# A nanobody against an aromatic face of an Olsenella restriction subunit

Tyrosine and tryptophan pose a double problem for a binder: their broad rings are costly to leave in water, yet their polar groups need partners once buried. This site, on restriction endonuclease subunit S from an unclassified Olsenella, has a helical stretch rich in both, with arginines close by.

Target sequence: MKIEDICTRICSGGTPKSGKAEYYENGTIPWLNTKEINFNRIQATETFITEEGLNNSSAKWIKPHAVIVAMYGATAGRVAVAETPLTTNQACCNLEVDETIADYRYIYYWGWYRFSVPFSLGCKG

Starting nanobody (VHH): EVQLVESGGGLVQTGDSLRLSCAASGSLSSLDLAAWFRQAPGKQRELVARVIGSRPPQYADFAKVRFTISRDTAKQTVYLQMSSLRPEDTAVYYCAVPDGDYDYWGQGTQVTVSS

Structure prediction before any mutation:
């Protein structure tokens, strides 16, 4: 059984243009960066974006219990689980598990152990 | 209530060995998944070693020759055998066991390697 068979959606996030202050200042939408992914449960993010930031980027709402994998660079392979609705940058692979089929905690535990299956195939922004 | 307690850390010299232990003080439903992490001053916590079920253990590149993770399920204990220690191994070492709705972490044990 492939990971995509037990997920309702597999997607990356997005990064609103960093030079546009209106996409970030006074934002209330949680926006996760890969530096915050380190084998943990995400209750809050350090950074927020605005509705304009969300609407003018590939960022998108990710459901609670999504398993989030960092895809690139020094953080690659780190895993977290969303405990609240949030958005992510484009370097996150967001696995929204179909909880009618599988327990998201089992997927999260496999993320603690290196995935040997190519999960990155589904995460294109 | 489960608490993980690390022990075996200390001040050692370059080239020495240490064995770290991590014992549960309550009943875990499983010790099937276990990991060791470390955190040096000013750095993020990083994975050292992990194991799941009967699969071969996995190690960070810096650890895969010098360190060995093991478990004793009867004692609910996870071990990290460390050899050929170097000053850059200086860190607080944590064990972690995700179980049910919780990720259990120990309080850490300090390892300091002097040159």
């Amino acid at each position: 059984m492939k990971i995509e068979d037990i997920c309702t959606r597999i997607c990356s996030g997005g990064t609103p243009k960093s030079g546009k202050a209106e996409y970030y200042e006074n934002g209330t939408i949680p926006w996760l960066n890969t530096k915050e992914i380190n084998f943990n449960r995400i209750q809050a993010t350090e950074t927020f974006i605005t509705e304009e930031g969300l609407n003018n980027s590939s960022a998108k709402w990710i459901k609670p219990h999504a398993v989030i994998v960092a895809m690139y660079g020094a953080t690659a392979g780190r895993v977290a689980v969303a405990e609240t609705p949030l958005t992510t940058n484009q370097a996150c692979c967001n696995l929204e598990v179909d909880e009618t089929i599988a327990d998201y905690r089992y997927i999260y535990y496999w993320g603690w152990y290196r995935f040997s299956v190519p999960f990155s195939l589904g995460c294109k922004g | 209530e489960v608490q993980l307690v690390e022990s075996g850390g200390g001040l050692v010299q370059t080239g020495d060995s240490l064995r770290l232990s991590c014992a549960a003080s309550g009943s875990l439903s499983s010790l099937d998944l276990a990991a060791w992490f470390r955190q040096a001053p000013g750095k993020q916590r990083e994975l050292v070693a992990r194991v799941i079920g009967s699969r071969p253990p996995q190690y960070a590149d810096f650890a895969k020759v010098r360190f060995t993770i093991s478990r004793d399920t009867a004692k609910q204990t996870v071990y990290l055998q460390m050899s050929s220690l170097r000053p850059e191994d200086t860190a607080v070492y944590y064990c972690a066991v995700p179980d049910g709705d919780y990720d259990y972490w120990g309080q850490g044990t300090q390892v300091t390697v002097s040159s």

Residues are numbered sequentially along each chain, without an antibody numbering scheme. All structures here, and every gain, loss or tie, were estimated by computation rather than measured.

At the outset, the nanobody's CDR2 lay along target W110 and Y113, CDR1 and CDR3 met target Y109 and W112, and CDR3 aspartates paired with target R41 and R105. Each variant was made from, and compared with, the parent sequence, meaning the best design up to that point. All replacements are in the nanobody.

## CDR1 and CDR2 along the aromatic helix

L33F, in CDR1, came out behind in the prediction. The leucine had rested against target Y109 and W112, whereas the phenylalanine variant could not be placed reliably. A rigid ring may be harder to fit against these aromatics than a branched aliphatic chain.

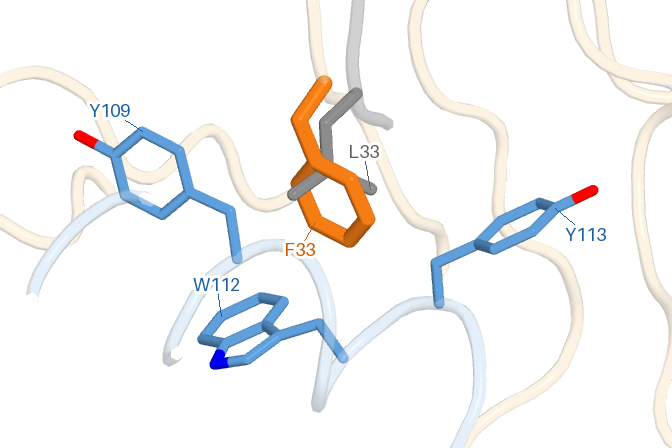
L33F near target Y109, W112 and Y113, with the old side chain in gray, the new one in orange and the target's residues in blue. Here and below, any dashes link polar atoms that lie close in one sampled model; the text follows the consensus of the predictions, so the two can differ.

With R50Y, in CDR2, computed binding went down sharply. The arginine had hydrogen-bonded to the backbone of target W112 and lain against W112, Y113 and R114. No dependable complex emerged with tyrosine, whose ring perhaps could not follow the path of the flexible arginine.

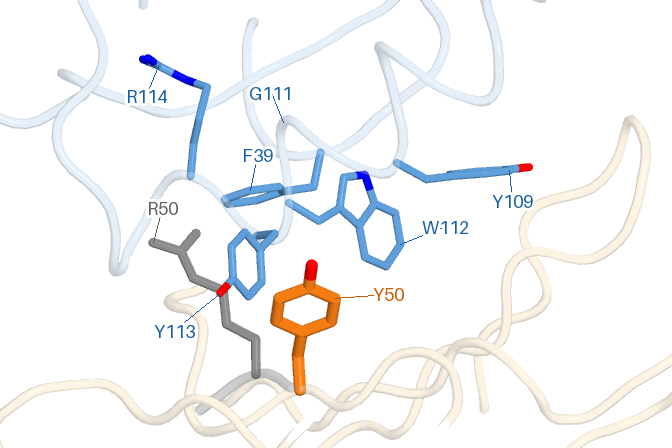
R50Y among target F39, Y109, G111, W112, Y113 and R114.

R55F, further along CDR2, was expected to enhance affinity and entered the parent sequence. Phenylalanine touched the same target residues as arginine, W110 and Y113, and binder I52 now reached W110 too. Binder R50 lost its packing with target W112 and R114, and binder R45 lost a hydrogen bond to the backbone of target N38. An uncharged ring probably covered this exposed aromatic pair well enough to outweigh those losses.

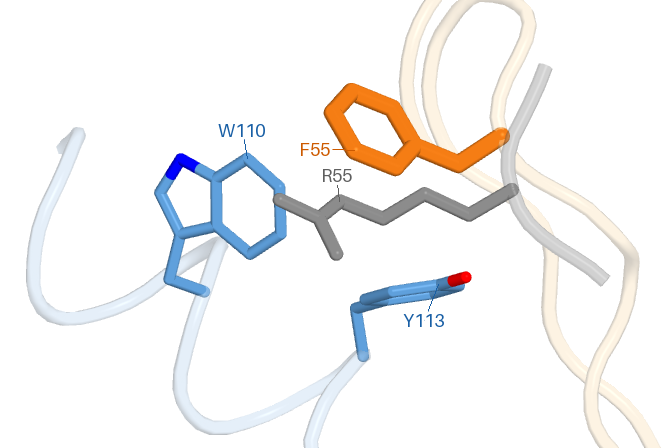
R55F beside target W110 and Y113.

## CDR3 and CDR2 on either side of target Y109

P98K, in CDR3, was predicted to diminish binding severely. Proline had sat against target Y109 and W112, and with lysine the binding mode became uncertain. The replacement freed a constrained backbone and brought a positive charge near target R41 and R105, either of which might have hurt.

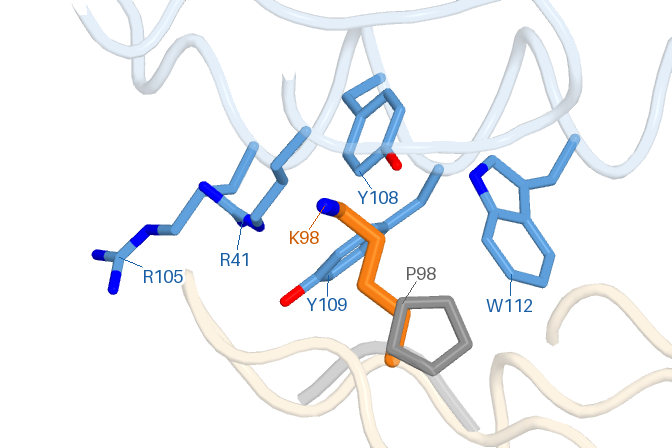
P98K, with the variant laid onto the earlier design's pose, near target R41, R105, Y108, Y109 and W112.

I52V, in CDR2, gave a poorer predicted binder. Isoleucine had spanned target W110 and Y113, but valine, a carbon shorter, reached only Y113. Although binder R45 regained its hydrogen bond to the backbone of target N38, that apparently did not make up for the lost hydrophobic contact.

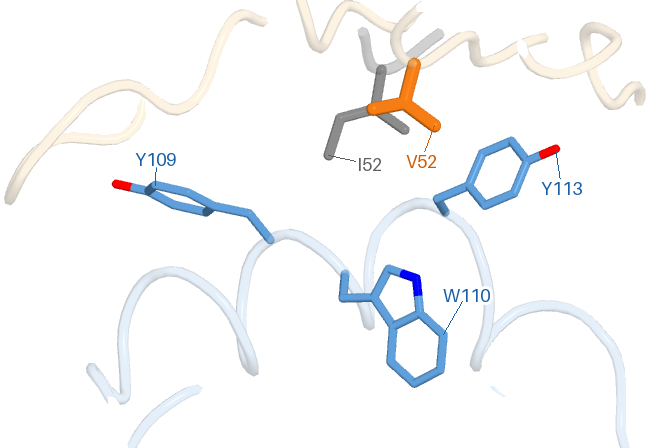
I52V beside target Y109, W110 and Y113.

A variant combining F55Y with the CDR3 replacements G100K, D101S and Y102G came out far behind in the prediction, with no trustworthy placement. In the parent sequence, F55 had covered target W110 and Y113, the G100 backbone had hydrogen-bonded to target R41 and Y109, and Y102 had grazed R41. Binder D101 had made a backbone hydrogen bond to R41 and a salt bridge with target R105. Adding a positive charge and removing a negative one beside arginines may have been costly, but no single replacement can be blamed.

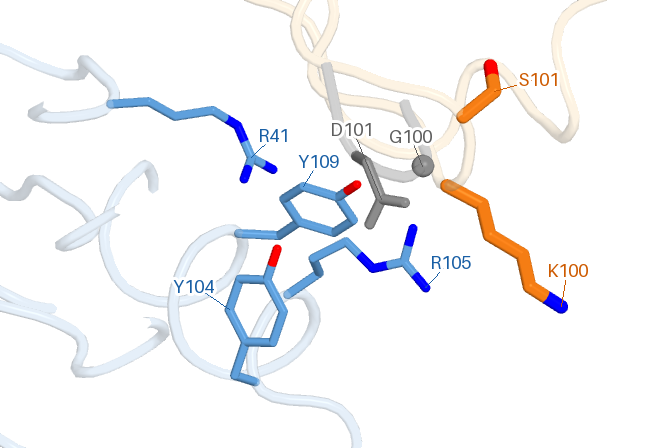
G100K and D101S near target R41, Y104, R105 and Y109.

Computed binding also fell steeply with P98D. The proline's contacts with target Y109 and W112 gave way to an unresolved interface, even though aspartate might have complemented the nearby arginines. Since both charges fared badly, losing the proline seemed more important than the sign of the charge.

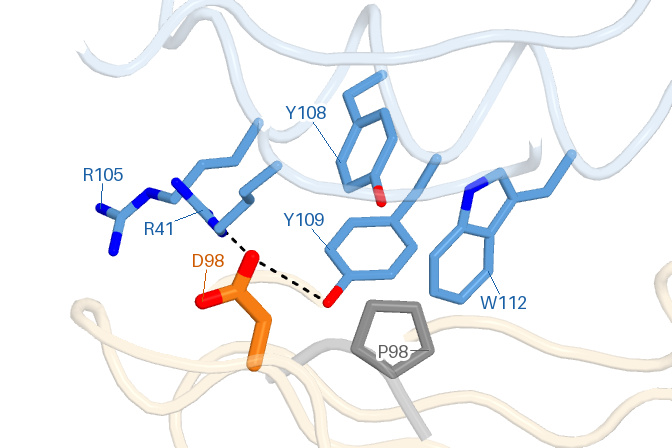
P98D near target R41, R105, Y108, Y109 and W112.

Together, R50G, I52F, F55L and D101L were expected to reduce affinity. The new F52 reached target Y106 and Y109 as well as W110 and Y113. However, G50 only brushed Y113, without the hydrogen bond that arginine had been making to its backbone, and L55 kept Y113 but lost W110. L101 retained the backbone hydrogen bond to target R41 but gave up the R105 salt bridge. In the framework, Q44 lost its bond to the backbone of target K35, and L47 its contact with target F39. Broader packing at one position did not rescue the set.

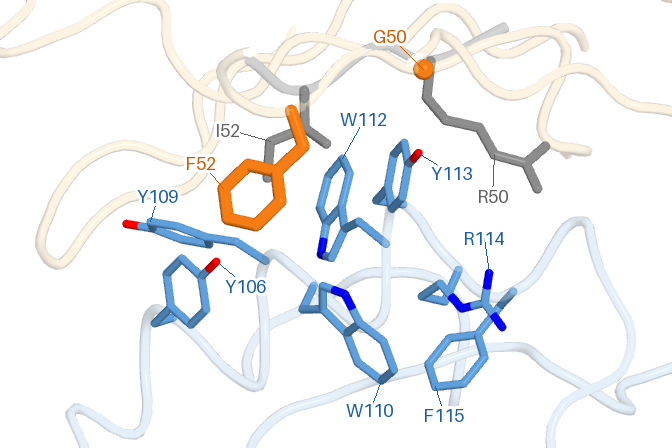
I52F and R50G among target Y106, Y109, W110, W112, Y113, R114 and F115.

## The residues facing target Y109 and W112

L33Y made a much poorer predicted binder. Where leucine had fitted against target Y109 and W112, tyrosine yielded no credible arrangement. It did worse than phenylalanine, possibly because it added a hydroxyl in need of a partner to an already awkward ring.

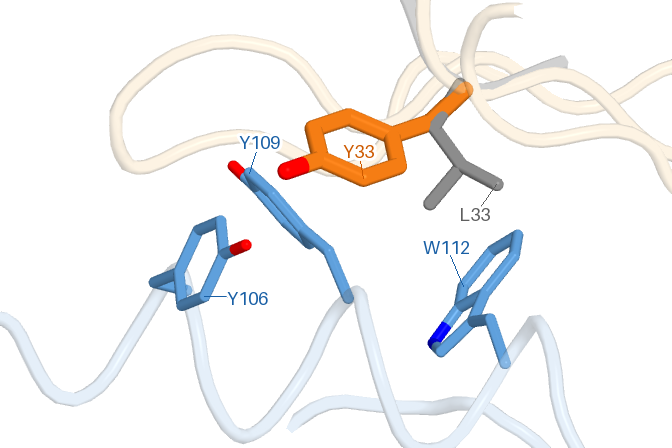
L33Y near target Y106, Y109 and W112.

P98V was predicted to diminish binding greatly, and the complex could not be modelled with confidence. Valine is nonpolar and close to proline in size, so it might have preserved the contacts with target Y109 and W112. The result suggested that proline's ring shape, or its restraint on the CDR3 backbone, mattered beyond hydrophobicity.

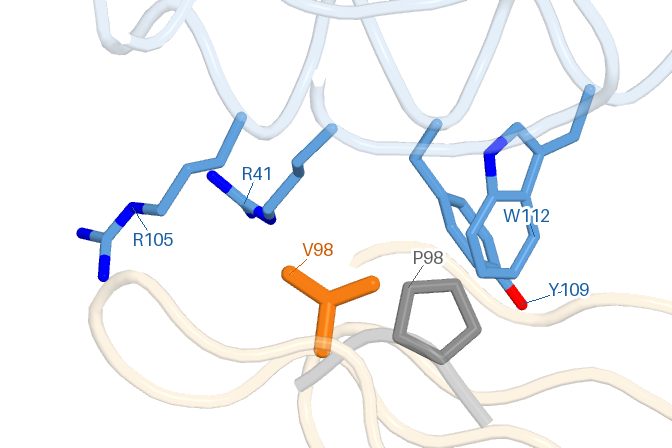
P98V near target R41, R105, Y109 and W112.

With F55V, P98N, D99W and Y102F combined, computed binding dropped a long way and the docking was uncertain. Binder D99 and Y102 had made only glancing contact with target Y109 and R41, respectively, while F55 and P98 had lain against the aromatic helix. Losing the proline could have been enough, although this variant did not isolate it.

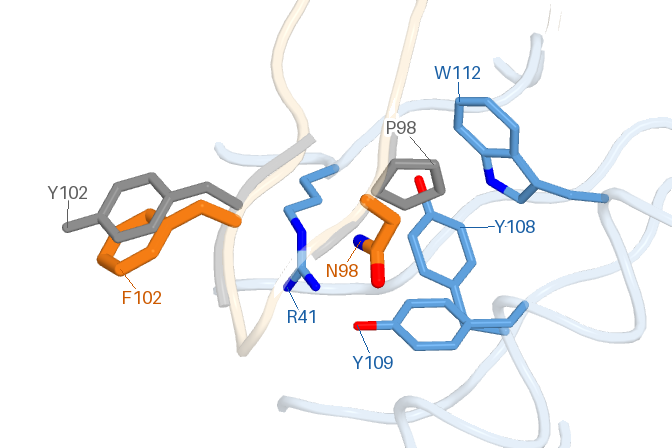
P98N and Y102F, with the variant laid onto the earlier design's pose, near target R41, Y108, Y109 and W112.

L33R came out well behind in the prediction, without a convincing bound structure. Arginine can stack on aromatic rings, but here it put a long, charged chain where leucine had met target Y109 and W112. Both its size and the cost of burying its charge probably counted against it.

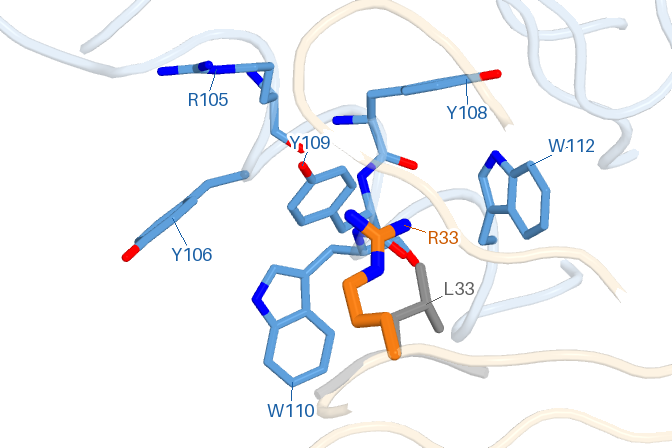
L33R, with the variant laid onto the earlier design's pose, near target R105, Y106, Y108, Y109, W110 and W112.

P98Y was likewise expected to reduce affinity heavily. Offering target Y109 and W112 an aromatic partner in place of proline produced no reliable complex. Charged, aliphatic and aromatic replacements had now all lost ground here, consistent with a need for proline's particular geometry.

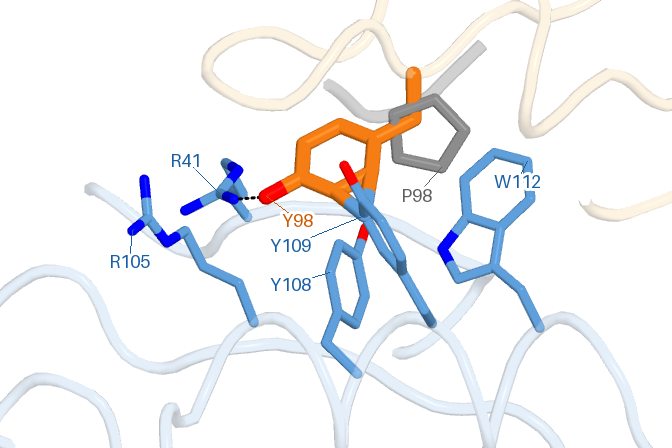
P98Y near target R41, R105, Y108, Y109 and W112.

## CDR2 around target Y113, and the adjoining loops

R50T was predicted to boost binding and was carried into the parent sequence. Arginine had been lying against target Y113 and hydrogen-bonding to its backbone. Threonine kept a bond to that backbone and packed instead against target W112 and F115. Binder D101 gained a hydrogen bond to target Y104, while binder Q44 lost its bond to the K35 backbone. A compact side chain with both a hydroxyl and a methyl seemed to suit this spot better than a long charge or a large ring.

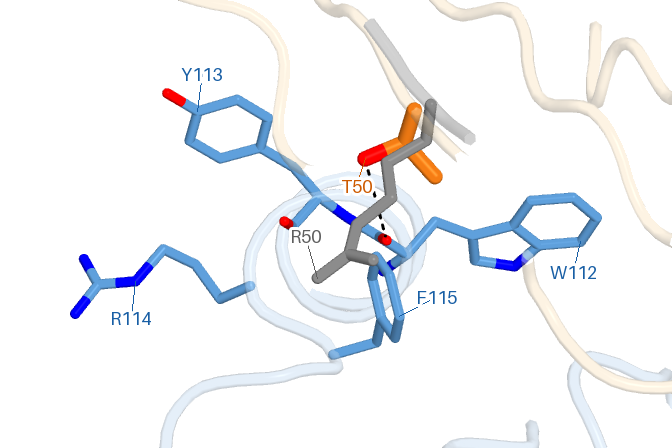
R50T beside target W112, Y113, R114 and F115.

I52M gave a far poorer predicted binder. Isoleucine had been touching target Y113, but the nanobody now adopted a different pose, with methionine against the target's A102, D103 and Y106. These contacts belonged to another binding mode and did not explain why the original one was lost.

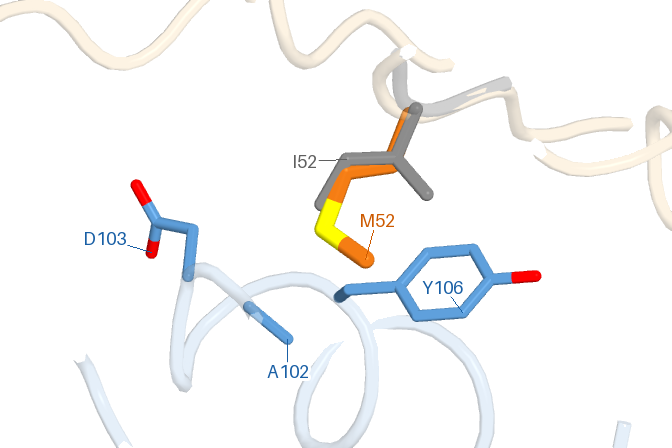
I52M, with the old binder laid onto the new pose, near target A102, D103 and Y106.

When I52M was combined with F55Y, D101T and Y102D, computed binding went up, and this variant became the parent sequence. M52 extended beyond target Y113 to Y109 and W110, and Y55 kept the phenylalanine's contacts with W110 and Y113. Binder L33 gained contact with Y113, while binder T50 lost contact with W112. In CDR3, T101 kept the backbone hydrogen bond to target R41 but gave up the Y104 hydrogen bond and R105 salt bridge. Binder D102, like the tyrosine before it, only skimmed R41.

Fuller coverage of the aromatic helix may have helped, and D102 preserved the loop's net charge. Yet methionine alone had fared very badly, so the gain belonged to the combination.

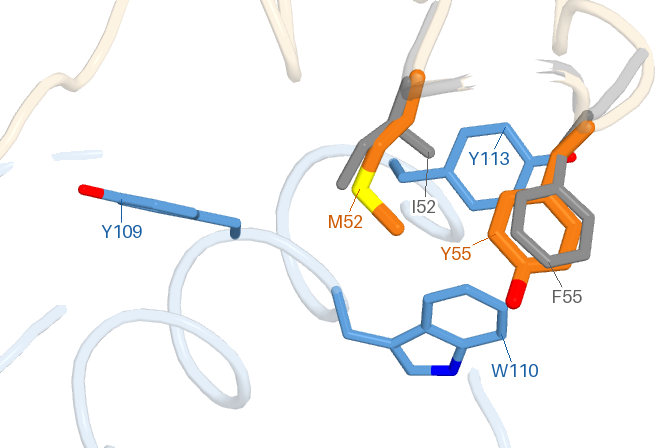
I52M and F55Y beside target Y109, W110 and Y113.

L33I left computed binding essentially unchanged, and leucine was retained. Isoleucine kept the contacts with target Y109 and Y113 but lost W112. A similarly sized aliphatic chain was apparently acceptable where rings and arginine had not been.

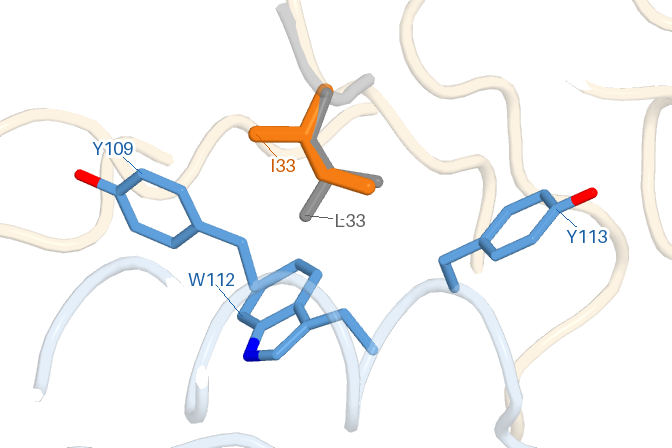
L33I beside target Y109, W112 and Y113.

## The interface as a whole

The best design carried R50T, I52M, R55Y, D101T and Y102D relative to the start. It was a far better predicted binder than the starting nanobody, with a confidently modelled interface.

Final sequence: EVQLVESGGGLVQTGDSLRLSCAASGSLSSLDLAAWFRQAPGKQRELVATVMGSYPPQYADFAKVRFTISRDTAKQTVYLQMSSLRPEDTAVYYCAVPDGTDDYWGQGTQVTVSS

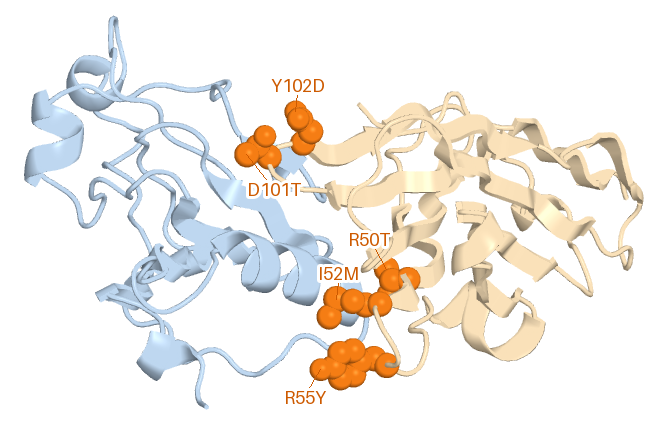
The whole final complex, with the target in pale blue, the binder in pale orange and the side chains that differ from the start as orange spheres.

The predictions favor close, largely nonpolar coverage of target Y109, W110, W112 and Y113. On the binder, that means a medium-sized aliphatic residue at 33, proline at 98, and an aromatic ring at 55 over target W110 and Y113. Position 50 favors threonine, which bonds to the target's Y113 backbone and meets F115. Position 52 favors a hydrophobic chain with at least isoleucine's reach, though methionine helped only as part of a combination.

Binder A35, F37, A96 and W105 also surround target W112, and binder L47 and A60 meet target F115, but these positions were never varied. At the polar edge, the modelled complex holds target R41 through the backbones of binder G100 and T101 and a salt bridge from binder D103. The salt bridge to target R105 was dispensable in the final combination.

The predictions argue against replacing the binder's P98, putting a ring or arginine at 33, placing tyrosine at 50, or shortening 52 to valine. They also caution against judging a replacement apart from its neighbours, since the same methionine appeared in both a large predicted loss and the best design.